Interviewer: The target is an RrF2 family transcriptional regulator from Eubacteriales, and the binder is a nanobody.

Target sequence: MQLKQSTDYAIRIVMYLAEKQQIANSEEISTQMCIPQSVVATLAMPLQKAGILTTLRGVGGGFALCRRPEDISLYEIVNLMEGTTRINRCLEPDGFCSRNGVETCKLHRYYQKVQTGVDKAFQEMTIAKLLNDE

Starting nanobody: EVQLQASGGGLVQAGGSLRLSCAASGSVVGIPTSAWYRQSPGKERELVAKSKPGSTSYADSVKGRFTISNDAAKNTVDLQMNSLKPEDTAVYYCNAEVPTVRNRRVSYDDVWGQGTQVTVSS

The structures and binding outcomes here are all predictions computed from modelled complexes of the two chains, not measurements.

Trial 1 pairs R104D with Y108Q, both in the binder's CDR3 loop, numbering straight along the chain. How does it fare?

Designer: It is predicted to be damaging, so the starting design remains the current lead. Before the change, binder Arg104 pairs backbone to backbone with target Ile23, and its side chain hydrogen-bonds to the backbone of target Gly60. Binder Tyr108 lies against target Arg67 and Arg68 and hydrogen-bonds to the backbone of Arg67. The model doesn't settle where Asp104 or Gln108 goes. A likely reason for the drop is that a positive side chain becomes negative while an aromatic ring disappears, though the trial can't divide the blame.

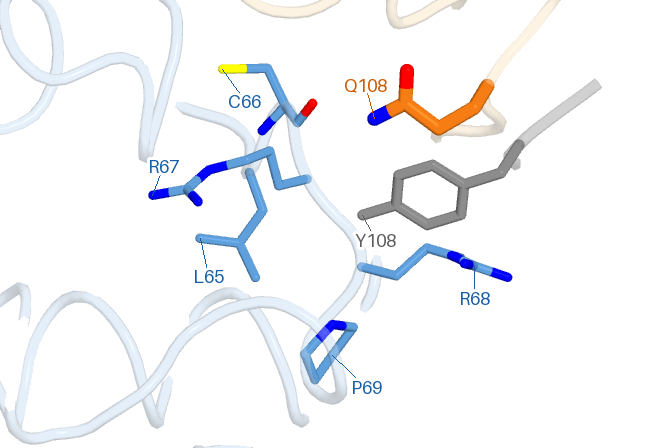
Y108Q, with the old side chain in gray, the new one in orange and target Leu65, Cys66, Arg67, Arg68 and Pro69 in blue. Dashes in these pictures mark polar contacts in a single prediction; the text goes by what most predictions agree on, which may be fewer bonds.

Interviewer: Trial 2 stays in CDR3 with E97D and V101N. One keeps its charge; the other swaps a greasy side chain for a polar one.

Designer: Predicted affinity decreases, and the lead is unchanged. Glu97 forms a salt bridge with target Arg68, while Val101 sits against target Ile23. Neither replacement has a dependable modelled position. Asparagine is a poor match for a greasy neighbor like Ile23, which may explain the loss, but the shorter acid at 97 could contribute too.

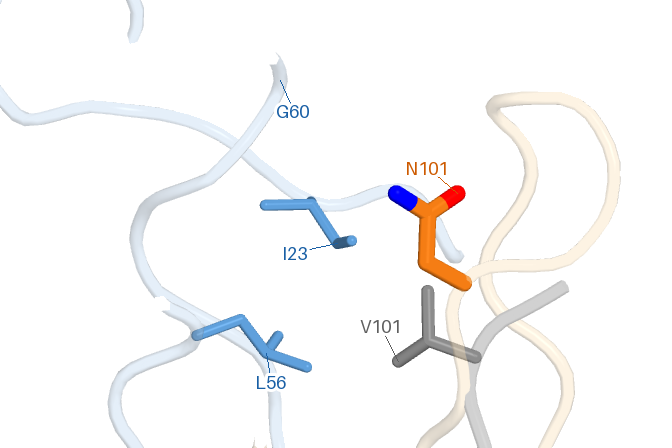
V101N beside target Ile23, Leu56 and Gly60.

Interviewer: Trial 3 combines P32V in CDR1 with Y108G in CDR3. What happens when position 108 has no side chain at all?

Designer: The pair is inferior to the current lead by the score, so it is dropped. Pro32 and Tyr108 both touch target Arg67 in the lead, and Tyr108 also reaches Arg68. Glycine can't supply an aromatic surface or a side-chain hydrogen bond, which probably matters here. Where Val32 ends up is unclear in the model, so its share is unknown.

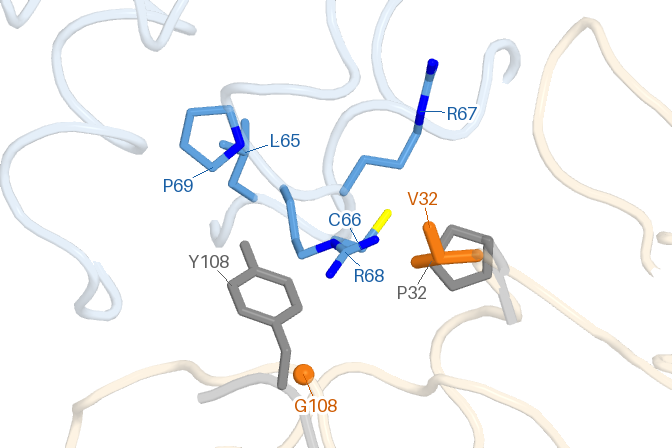
Y108G and P32V, with target Leu65, Cys66, Arg67, Arg68 and Pro69.

Interviewer: Trial 4 adds a little bulk in CDR1 with V29I and removes a charge in CDR3 with R104L.

Designer: This one is expected to hurt, and the starting design still leads. Val29 rests on target Thr54, and isoleucine is a close relative of valine. Leu104 is the bigger departure: it has no polar group to replace the arginine side chain's hydrogen bond to Gly60. That is a plausible cause, but the new contacts can't be read with confidence.

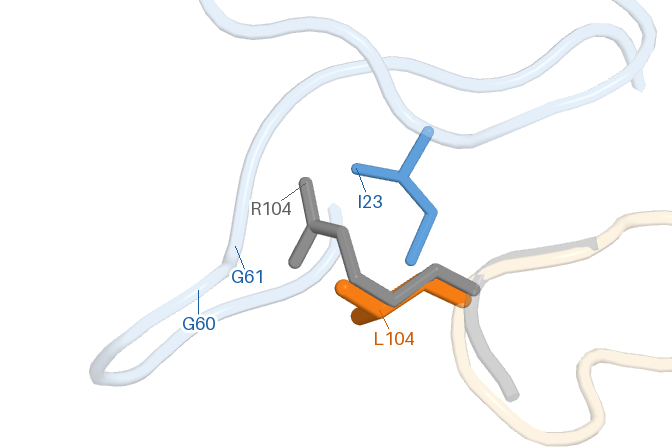
R104L, with target Ile23, Gly60 and Gly61.

Interviewer: Trial 5 keeps the positive charge at that position, with R104K, and brings Y108G along. Is charge enough?

Designer: Not in this pairing; the predicted effect is negative and nothing carries forward. Lysine matches arginine's charge but has a smaller polar group with fewer ways to hydrogen-bond. Glycine again strips position 108 of its ring. Either could account for the result, and the model places neither residue clearly.

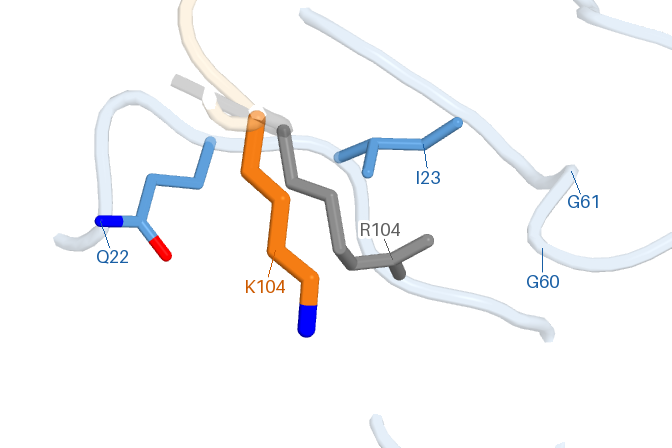
R104K, with target Gln22, Ile23, Gly60 and Gly61.

Interviewer: Trial 6 moves an aromatic ring along the loop, in effect: V106Y together with Y108Q.

Designer: The swap is predicted to be damaging, leaving the lead as it was. Val106 pairs backbone to backbone with target Gln21 and touches Gln21 and Gln22. Tyr108 covers the two target arginines. A ring at 106 apparently doesn't make up for losing the one at 108, although the uncertain pose leaves open whether Tyr106 is itself a problem.

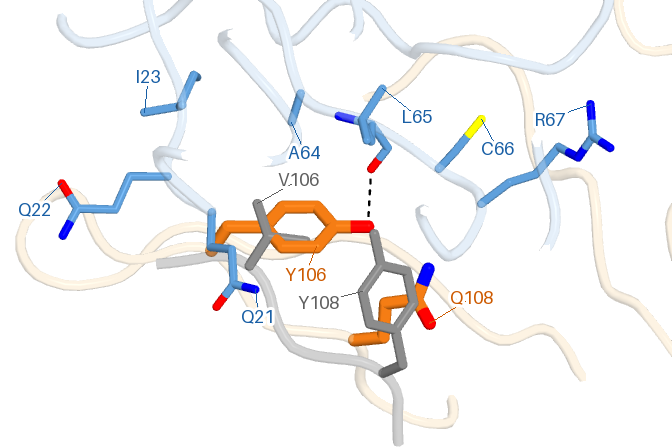
V106Y and Y108Q, with target Gln21, Gln22, Ile23, Ala64, Leu65, Cys66 and Arg67.

Interviewer: Trial 7 reverses a charge with E97R and repeats R104K.

Designer: Predicted affinity decreases again, so the starting design stays in front. Glu97's partner is target Arg68, and an arginine at 97 would put positive charge near positive charge. Repulsion is a reasonable inference, but R104K comes along with it, and the model gives no firm position for either new side chain.

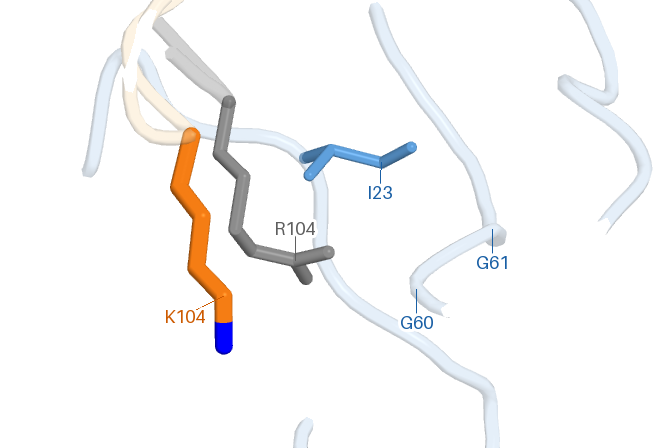
R104K, with target Ile23, Gly60 and Gly61.

Interviewer: Trial 8 returns to V29I, now with P53H in CDR2, where the proline touches target Arg67.

Designer: The pair is predicted to be strongly advantageous and becomes the current lead. Ile29 keeps Thr54 and adds target Cys66. His53 still touches Arg67 and now hydrogen-bonds to it. Binder Arg105 loses its contact with target Gln22, evidently at no great cost. Extra greasy surface and a new polar contact both fit the gain, but the two mutations aren't separated.

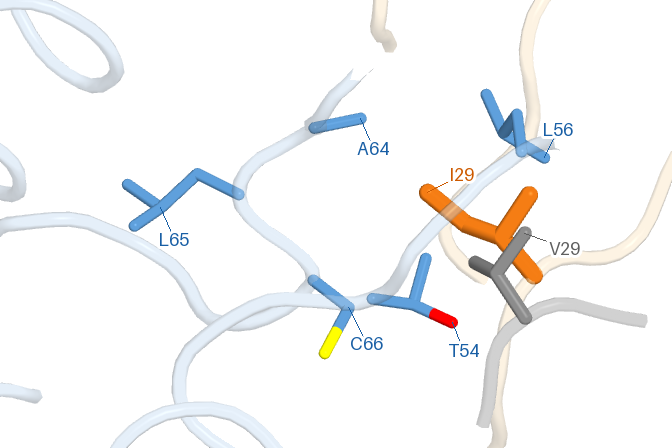
V29I, with target Thr54, Leu56, Ala64, Leu65 and Cys66.

Interviewer: On that new lead, trial 9 places two tyrosines in CDR3: R104Y and V106Y.

Designer: It scores below the lead and is set aside. Tyr106 actually gains neighbors, touching target Ala64 and Leu65 and hydrogen-bonding to the backbone of Leu17. Tyr104 keeps the backbone pairing with Ile23 but loses the arginine side chain's hydrogen bonds to the backbones of Ile23 and Gly60. Pro32 also lets go of Arg67. The lost hydrogen bonds may outweigh the added contacts.

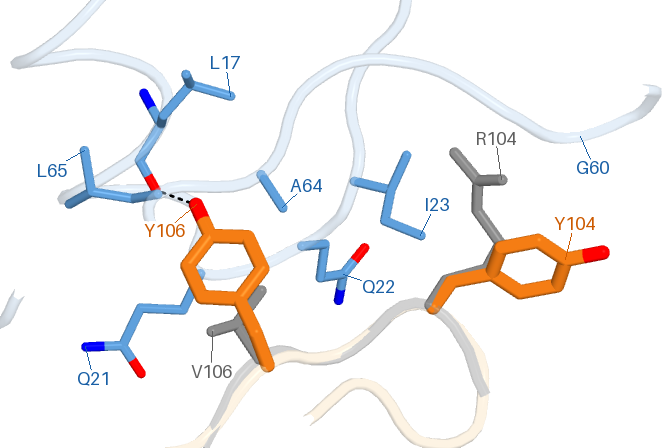
V106Y and R104Y, with target Leu17, Gln21, Gln22, Ile23, Gly60, Ala64 and Leu65.

Interviewer: Trial 10 tests R104Y beside a gentler partner, V101I.

Designer: The predicted effect is strongly negative, and the lead holds. Ile101 touches the same target residues as Val101, Ile23 and Leu56. Tyr104 retains its backbone pairing and lies against Ile23 and Gly60, yet its side chain makes none of arginine's hydrogen bonds. Tyr108 also loses one to the backbone of Leu65, and Pro32 leaves Arg67. Fewer polar contacts are the likeliest explanation.

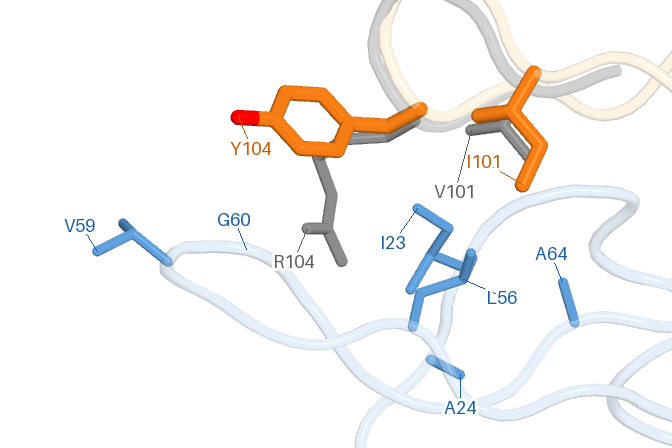
R104Y and V101I, with target Ile23, Ala24, Leu56, Val59, Gly60 and Ala64.

Interviewer: Trial 11 has K52R in CDR2, which preserves charge, and Y108E, which introduces a negative charge near two target arginines.

Designer: It is expected to hurt badly, so neither mutation is kept. Lys52 forms a salt bridge with target Asp71, and arginine could in principle do the same. Tyr108 touches Arg67 and Arg68 and hydrogen-bonds to the backbones of Leu65 and Arg67. Glutamate's charge suits arginines, but it has no ring, and that loss may dominate. The new contacts are too uncertain to confirm it.

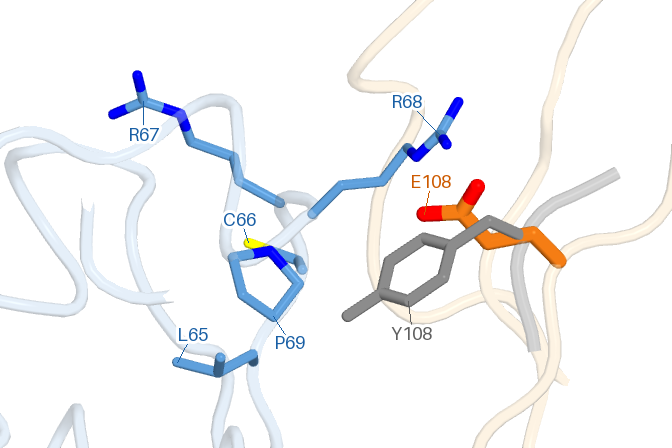
Y108E, with target Leu65, Cys66, Arg67, Arg68 and Pro69.

Interviewer: Trial 12 offers position 108 a larger ring, Y108W, and removes a neighboring charge with D109A.

Designer: It is superior by the score and becomes the current lead. Trp108 touches target Cys66, Arg67 and Arg68, but tyrosine's hydrogen bonds to the target backbone are gone, as is Pro32's contact with Arg67. Position 109 has no steady target contact before or after. The broader aromatic surface may compensate for what is lost, though D109A could also have a part.

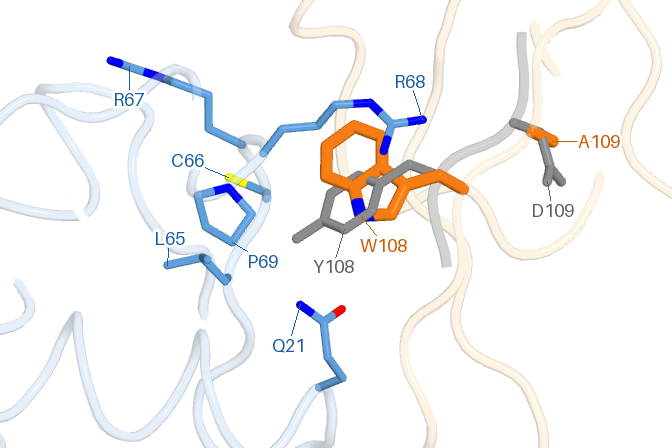
Y108W and D109A, with target Gln21, Leu65, Cys66, Arg67, Arg68 and Pro69.

Interviewer: Trial 13 makes CDR1 greasier with T33I and trims CDR3 with P99A.

Designer: Predicted affinity increases, and this design takes over as the lead. Ile33 only grazes target Asp71, and Ala99 still touches Cys66 as the proline did. Elsewhere, Ile29 reaches Leu56, His53 reaches Asp71, and Trp108 hydrogen-bonds to the backbone of Cys66. Lys52 loses its salt bridge with Asp71. The gains around the interface fit the improvement, but the contacts don't show which mutation brings them.

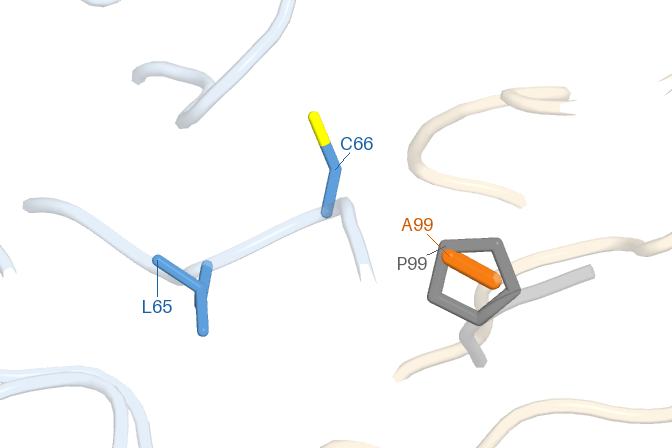
P99A, with target Leu65 and Cys66.

Interviewer: Trial 14 puts a large ring in CDR1, G30W, and takes position 108 back to tyrosine with W108Y.

Designer: The combination is predicted to be severely damaging and is rejected. Trp30 gains contact with Cys66, where Gly30 had no steady one. Tyr108 recovers hydrogen bonds to the backbones of Leu65 and Arg67, but gives up Trp108's contacts with Cys66 and Pro69 and its hydrogen bond to the Cys66 backbone. The smaller aromatic surface may be part of the reason; the contacts alone don't explain so large a fall.

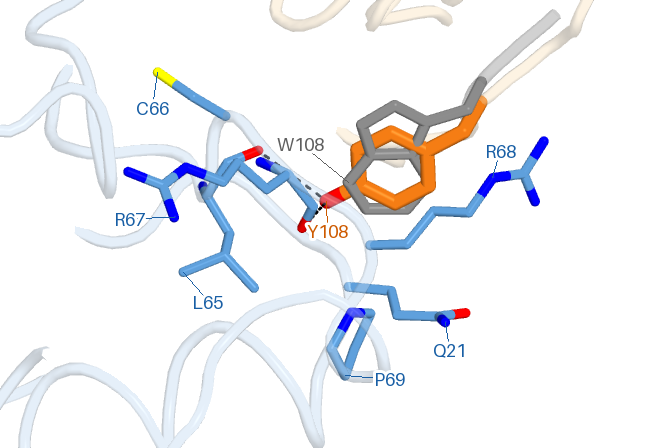
W108Y, with target Gln21, Leu65, Cys66, Arg67, Arg68 and Pro69.

Interviewer: Trial 15 undoes one earlier change with I33T and shortens the acid at 97 with E97D.

Designer: The pair is predicted to be tolerated, with essentially no change, so the lead stays put. Asp97 keeps the salt bridge with Arg68, along with Glu97's unfavorable closeness to the like-charged Asp71. Thr33 loses only the faint touch on Asp71. Conserved charge at 97 and little contact at 33 would both fit a neutral result.

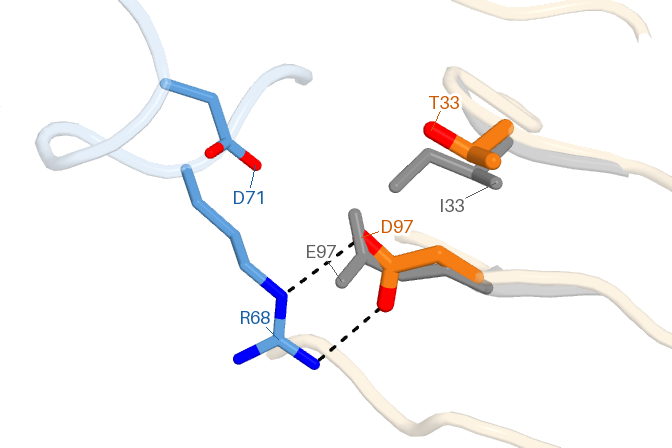
E97D and I33T, with target Arg68 and Asp71.

Interviewer: Which design stands at the end, and what does it teach about this target?

Designer: The design from trial 13 is the overall best, predicted to be far superior to the start. It carries V29I, T33I, P53H, P99A, Y108W and D109A.

Final nanobody: EVQLQASGGGLVQAGGSLRLSCAASGSVIGIPISAWYRQSPGKERELVAKSKHGSTSYADSVKGRFTISNDAAKNTVDLQMNSLKPEDTAVYYCNAEVATVRNRRVSWADVWGQGTQVTVSS

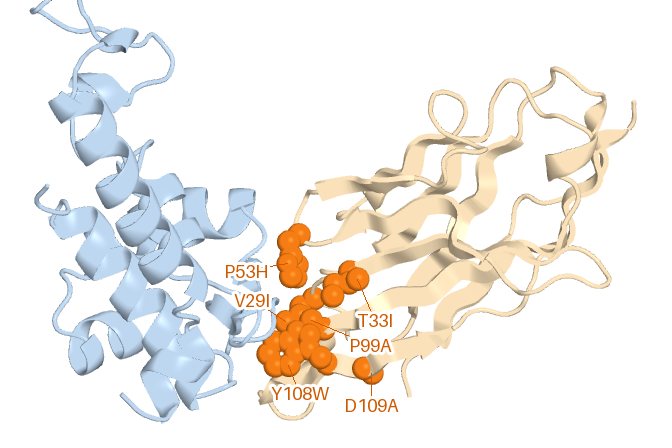
The whole final complex, with the target in pale blue, the binder in pale orange and the side chains that differ from the start as orange spheres.

Interviewer: So what does this target want from a binder?

Designer: The predictions favor a broad aromatic at 108, over target Cys66, Arg67, Arg68 and Pro69. Tryptophan looks better than tyrosine, and every trial with glutamine, glycine or glutamate there loses, though always alongside another mutation. They also favor arginine at 104, next to Ile23 and Gly60: aspartate, leucine, lysine and tyrosine all appear only in losing pairs.

At 97, an acid suits Arg68. Aspartate seems acceptable in the final setting, while arginine is best avoided. Small greasy residues fit at 101, against Ile23, and at 106, beside Gln21 and Gln22; asparagine at 101 and tyrosine at 106 are poor bets. Isoleucine at 29 and histidine at 53 arrive together in a strong gain, so they are worth keeping as a pair. Alanine is enough at 99 to touch Cys66.

Two contacts look dispensable: Pro32's touch on Arg67 and Lys52's salt bridge with Asp71 both vanish in designs that improve. The broader lesson is that gaining contacts isn't sufficient. Trp30 and Tyr106 both add some, yet the trials containing them are predicted to lose.